Client: The target is immunity protein 50 of a polymorphic toxin system, from Nocardiopsaceae.

Target sequence: MPGLQALRGAVLDGVWLDAPGHRVIVTLRADRESDQVSHTLVLEGVTDFSFFDDVPEPWAEAQVADIATEHEPGTMRLDVSFETAAAGLAITCAKGVLHRNSRRA

Starting minibinder: LPRRRRSLRARFAPDGSSARIEARHGREPIVIVLDAATLDERIARRAEDALNALLGGSVRFTINVIPREQ

Consultant: Every structure and outcome here comes from a model's prediction of the interface, with nothing measured in a lab.

Client: What does F12T, in the binder's first strand, do?

Consultant: Predicted binding is reduced. F12 nestles among target L17, A19, V24, V46 and T47. Threonine keeps the backbone pairing with T47, touches target H22 and hydrogen-bonds to the V46 backbone, but probably cannot replace the ring's hydrophobic coverage. Binder R9 also loses its salt bridge to target D48. The starting design remains the template, the best so far.

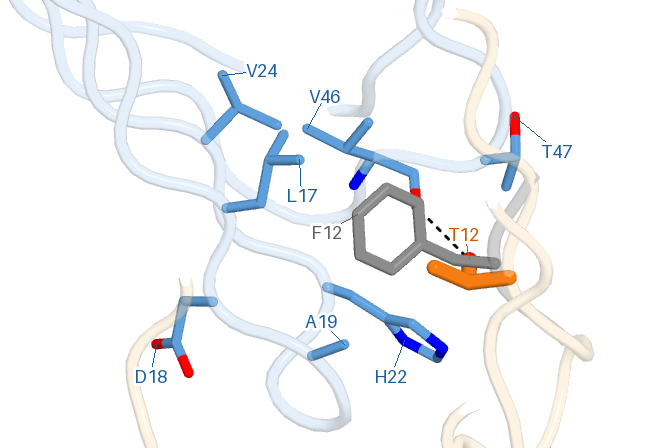
F12T near target L17, A19, H22, V24, V46 and T47, with the old side chain gray, the new one orange and target residues blue. Each close-up shows one of several predicted models, with close polar atoms joined by dashes; the text follows the consensus of the predictions, so the two can differ.

Client: And I63F, in the fourth strand?

Consultant: Predicted binding is essentially unchanged. Phenylalanine rests against target L17, which isoleucine only grazes, but binder R60 loses a backbone hydrogen bond to target D13. The two may offset each other, and I63 stays.

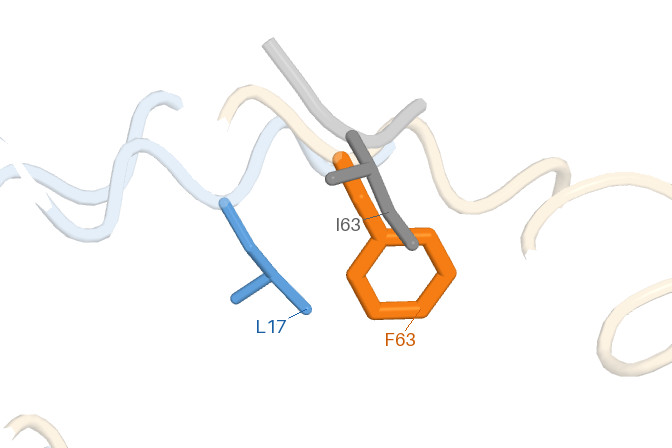
I63F beside target L17.

Client: How about L8F, in the first strand?

Consultant: It is disfavored by the calculation. The ring keeps leucine's contact with target F49 and backbone bond to F51, and also reaches L17, while binder R4 and R5 gain contacts. Those gains don't explain the decline; the ring may be too bulky here.

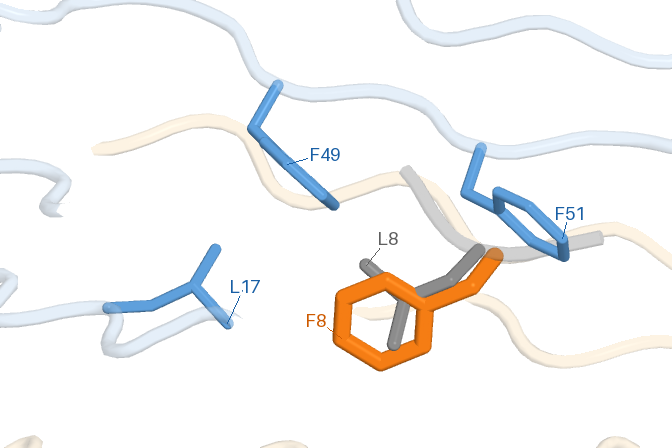
L8F with target L17, F49 and F51.

Client: What about L8A at the same position?

Consultant: The model finds little difference. Alanine gives up the contact with target F49 but retains the backbone bond to F51, suggesting that strand pairing matters more here than leucine's side chain. The template keeps L8.

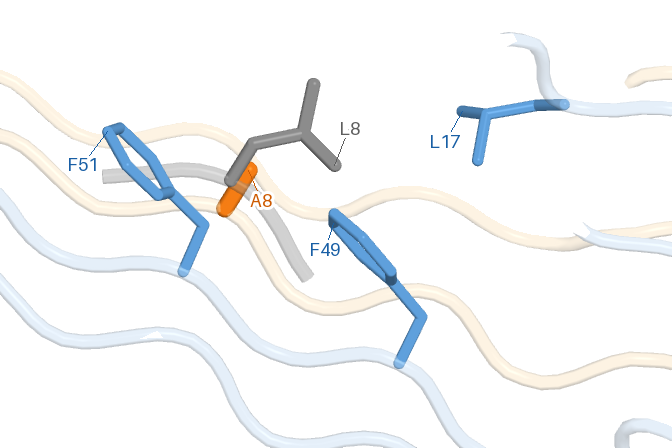
L8A with target L17, F49 and F51.

Client: What happens with A13I, in the loop after that strand?

Consultant: This design is less likely to bind, by the model. Either residue hydrogen-bonds to target H22 through its backbone, so the contacts offer no explanation.

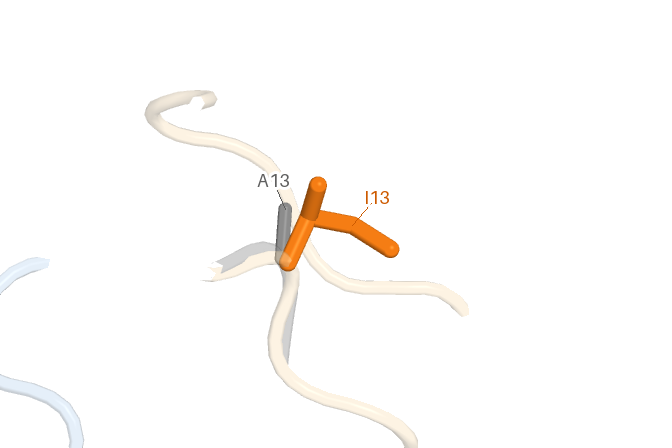
A13I, with no target residue close enough to be drawn.

Client: And A10K, within the first strand?

Consultant: Predicted binding falls. A10 pairs its backbone with target F49, whereas lysine makes no lasting contact and the binder sits differently. A long, charged side chain probably cannot fit where the strands meet.

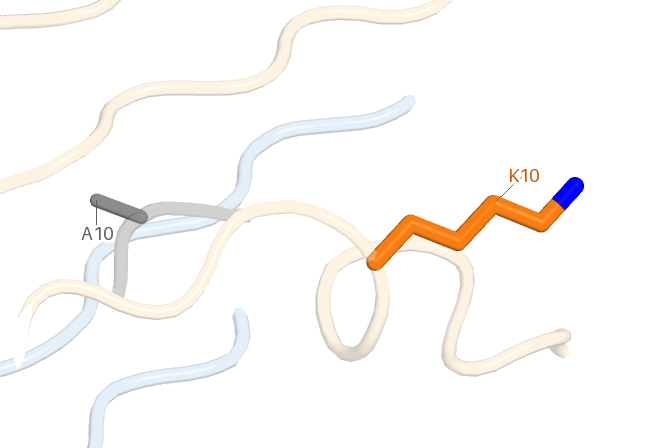
A10K, with the old binder laid onto the new pose and no target residue near enough to draw.

Client: How does R6K, at the start of that strand, fare?

Consultant: It leaves predicted binding about level. Lysine keeps the backbone bond to target D53, adding a salt bridge to it and a hydrogen bond to the target's E57 backbone. However, binder F61 loses contact with target F49. The extra polar contacts bring no evident net benefit, so R6 stays.

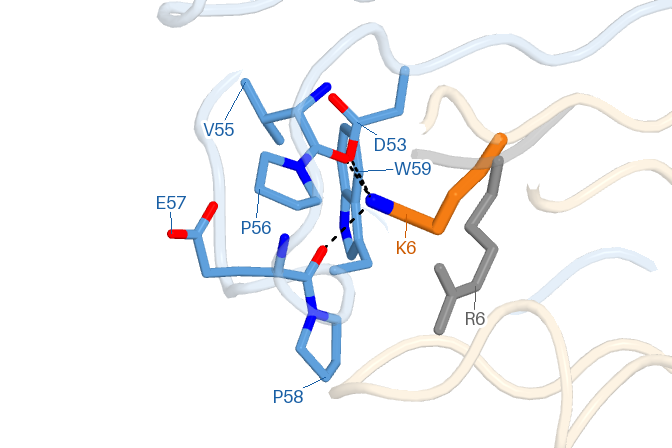
R6K near target D53, V55 and E57.

Client: What does L8Y do?

Consultant: It is strongly disfavored by the calculation. Leucine touches target F49 and pairs with F51, but with tyrosine the model cannot place the binder reliably. Since alanine is tolerated and phenylalanine is disfavored, bulk is a likely problem, perhaps compounded by burying a hydroxyl among hydrophobic residues.

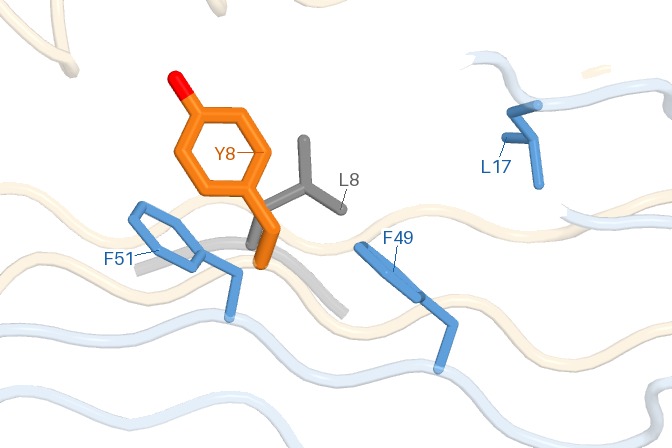
L8Y with target L17, F49 and F51.

Client: And A36V, in a binder loop?

Consultant: Predicted binding is improved. Alanine has no consistent contact, while valine leans on target P20, as binder L39 now does too. Covering the nonpolar proline ring plausibly outweighs the lost salt bridge between binder R11 and target D48. This design becomes the template.

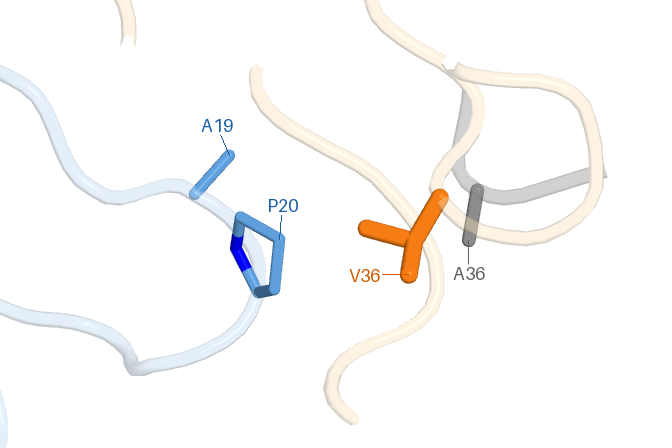
A36V beside target A19 and P20.

Client: What about G57Y, in the loop before the fourth strand?

Consultant: The calculation disfavors it. Glycine only brushes target P58; tyrosine lies against target F51 and D53 and hydrogen-bonds to D53. Despite further gains elsewhere, binder L39, V59 and R60 lose their respective contacts with target P20, W59 and D13. Accommodating the ring may disturb the surrounding fit.

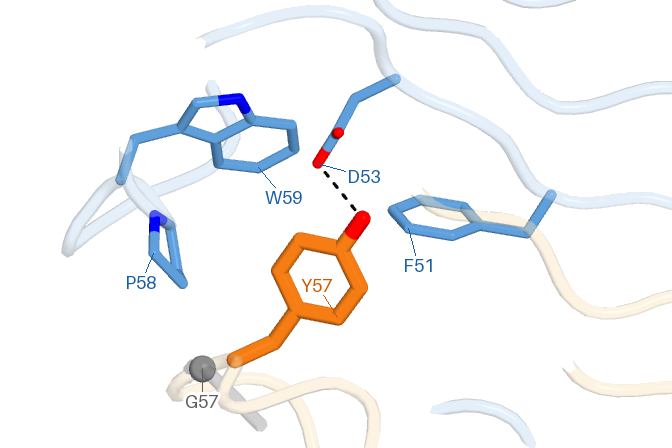
G57Y among target F51, D53, P58 and W59.

Client: How does A10R compare with the template?

Consultant: It is far less likely to bind, by the model. Alanine both pairs with and nestles against target F49. Arginine holds no stable contact, and the binder changes pose. As with lysine, this suggests too little room for a long, charged residue.

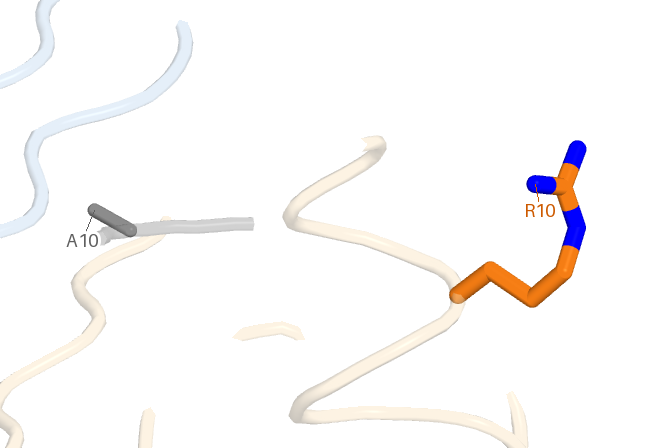
A10R, with the old binder laid onto the new pose and no target residue near enough to draw.

Client: And R5Y, just before the first strand?

Consultant: Predicted binding is sharply reduced. Arginine lies against target F52; tyrosine instead touches target D54, V55 and P56 and makes a backbone bond to D53. Its neighbors gain contacts, while binder L39 leaves target P20. The contacts don't account for so large a drop, though removing a positive charge near this acidic loop may contribute.

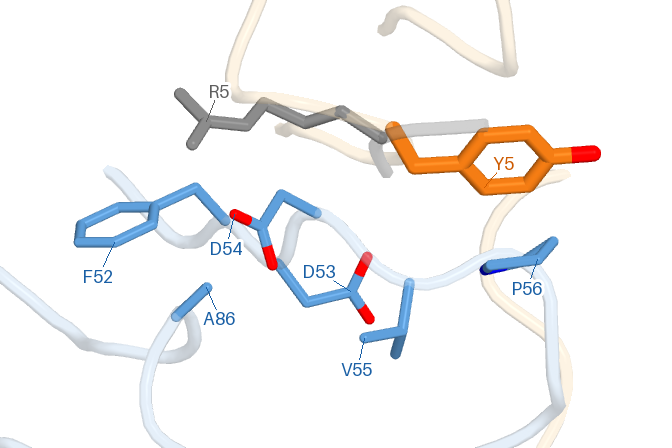
R5Y near target F52, D53, D54, V55 and P56.

Client: What does A19V, in the binder's second strand, do?

Consultant: The substitution is favored by the calculation. Valine settles against the target's own A19, which alanine hardly reaches. Binder V36 now touches that residue too, and R11 regains its salt bridge to target D48. Binder F12, A13 and F61 lose contacts with target A19, H22 and F49 respectively, but the closer hydrophobic fit seems to compensate. A19V joins A36V in the template.

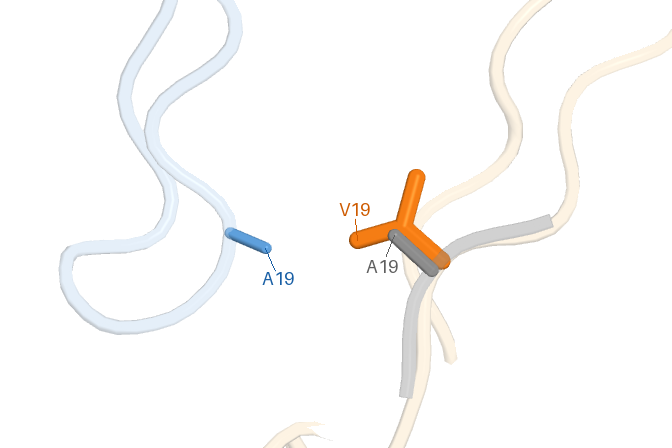
Binder A19V beside target A19.

Client: And V59P, just ahead of the fourth strand?

Consultant: By the model, this design is more likely to bind. Proline keeps valine's contacts with target L12 and F51 and adds target W59, while binder F61 returns to target F49. Proline's ring suits aromatic neighbors, and its rigidity may steady the loop. The template takes on V59P.

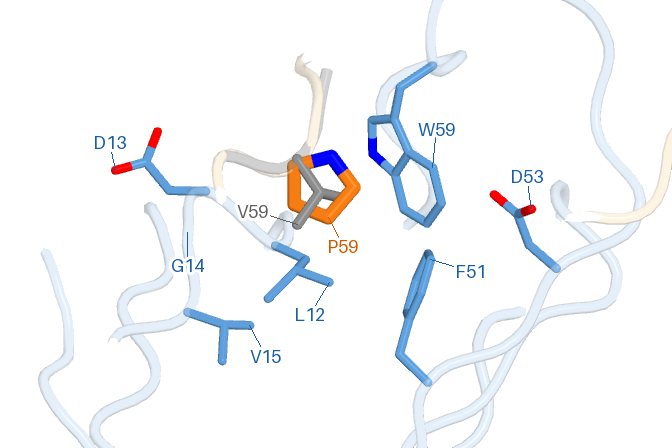
V59P among target L12, F51 and W59.

Client: How about S58V, next door?

Consultant: Predicted binding hardly moves. Serine skims target W59, and valine only skims W59 and A60. Binder R5 gains a salt bridge to target D54 without evident benefit, so S58 stays.

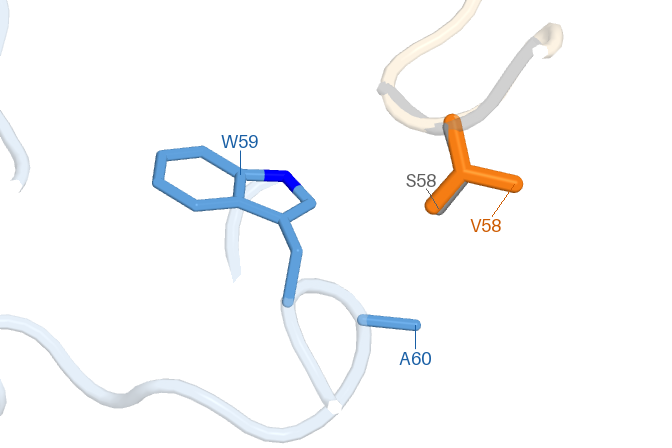
S58V near target W59 and A60.

Client: What happens with R9A, in the first strand?

Consultant: The calculation is neutral on it. Alanine loses the salt bridge to target D48 and scarcely reaches F49 and S50. That bridge seems dispensable, perhaps because binder R11 also pairs with D48. The template keeps R9.

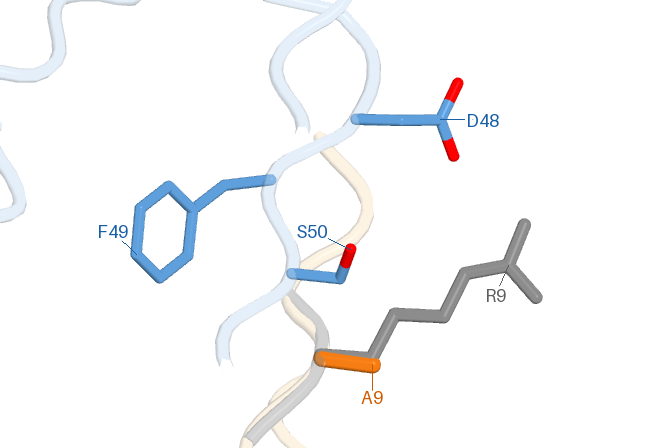
R9A with target D48, F49 and S50.

Client: And S58N?

Consultant: Predicted binding is about unchanged, and the substitution is not kept. Like valine, asparagine only grazes target W59 and A60, suggesting that this side chain lies at the margin of the interface.

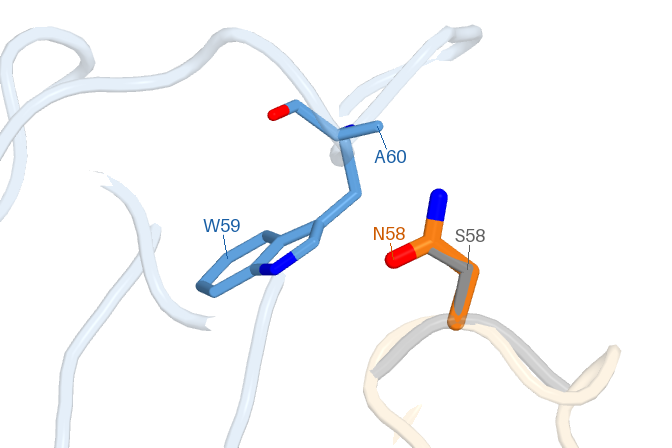
S58N near target W59 and A60.

Client: Which design comes out best overall?

Consultant: A19V/A36V/V59P, with predicted binding greatly improved over the start and a confidently modelled interface.

Its sequence: LPRRRRSLRARFAPDGSSVRIEARHGREPIVIVLDVATLDERIARRAEDALNALLGGSPRFTINVIPREQ

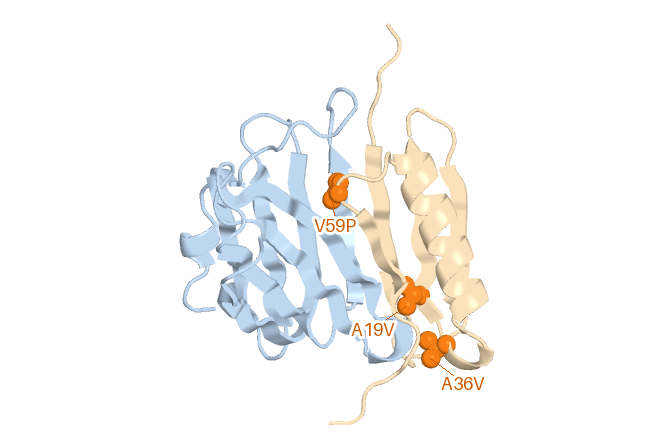
The final complex, with the target pale blue, the binder pale orange and the A19V/A36V/V59P side chains as orange spheres.

Client: So what does this target want from a binder?

Consultant: The predictions favor backbone pairing along two target strands: binder positions 6, 8, 10 and 12 with target D53, F51, F49 and T47, and binder 60, 62 and 64 with target D13, V15 and L17. Hydrophobic side chains fill in around them. Phenylalanine is preferred to threonine at binder 12, against target V24 and V46, and binder F61, never varied, covers target V15, F49 and F51.

The predicted gains come from compact nonpolar residues: valines at binder 19 and 36 over target A19 and P20, and proline at binder 59 against target L12, F51 and W59. Arginines face the target's acidic D48, D53 and D54, although binder R9 appears expendable. Binder 58 tolerates serine, valine or asparagine.

On the binder, the predictions favor avoiding aromatic rings at 8, long charged residues in place of A10, isoleucine at 13, and tyrosine at 5 or 57, even where such substitutions add contacts.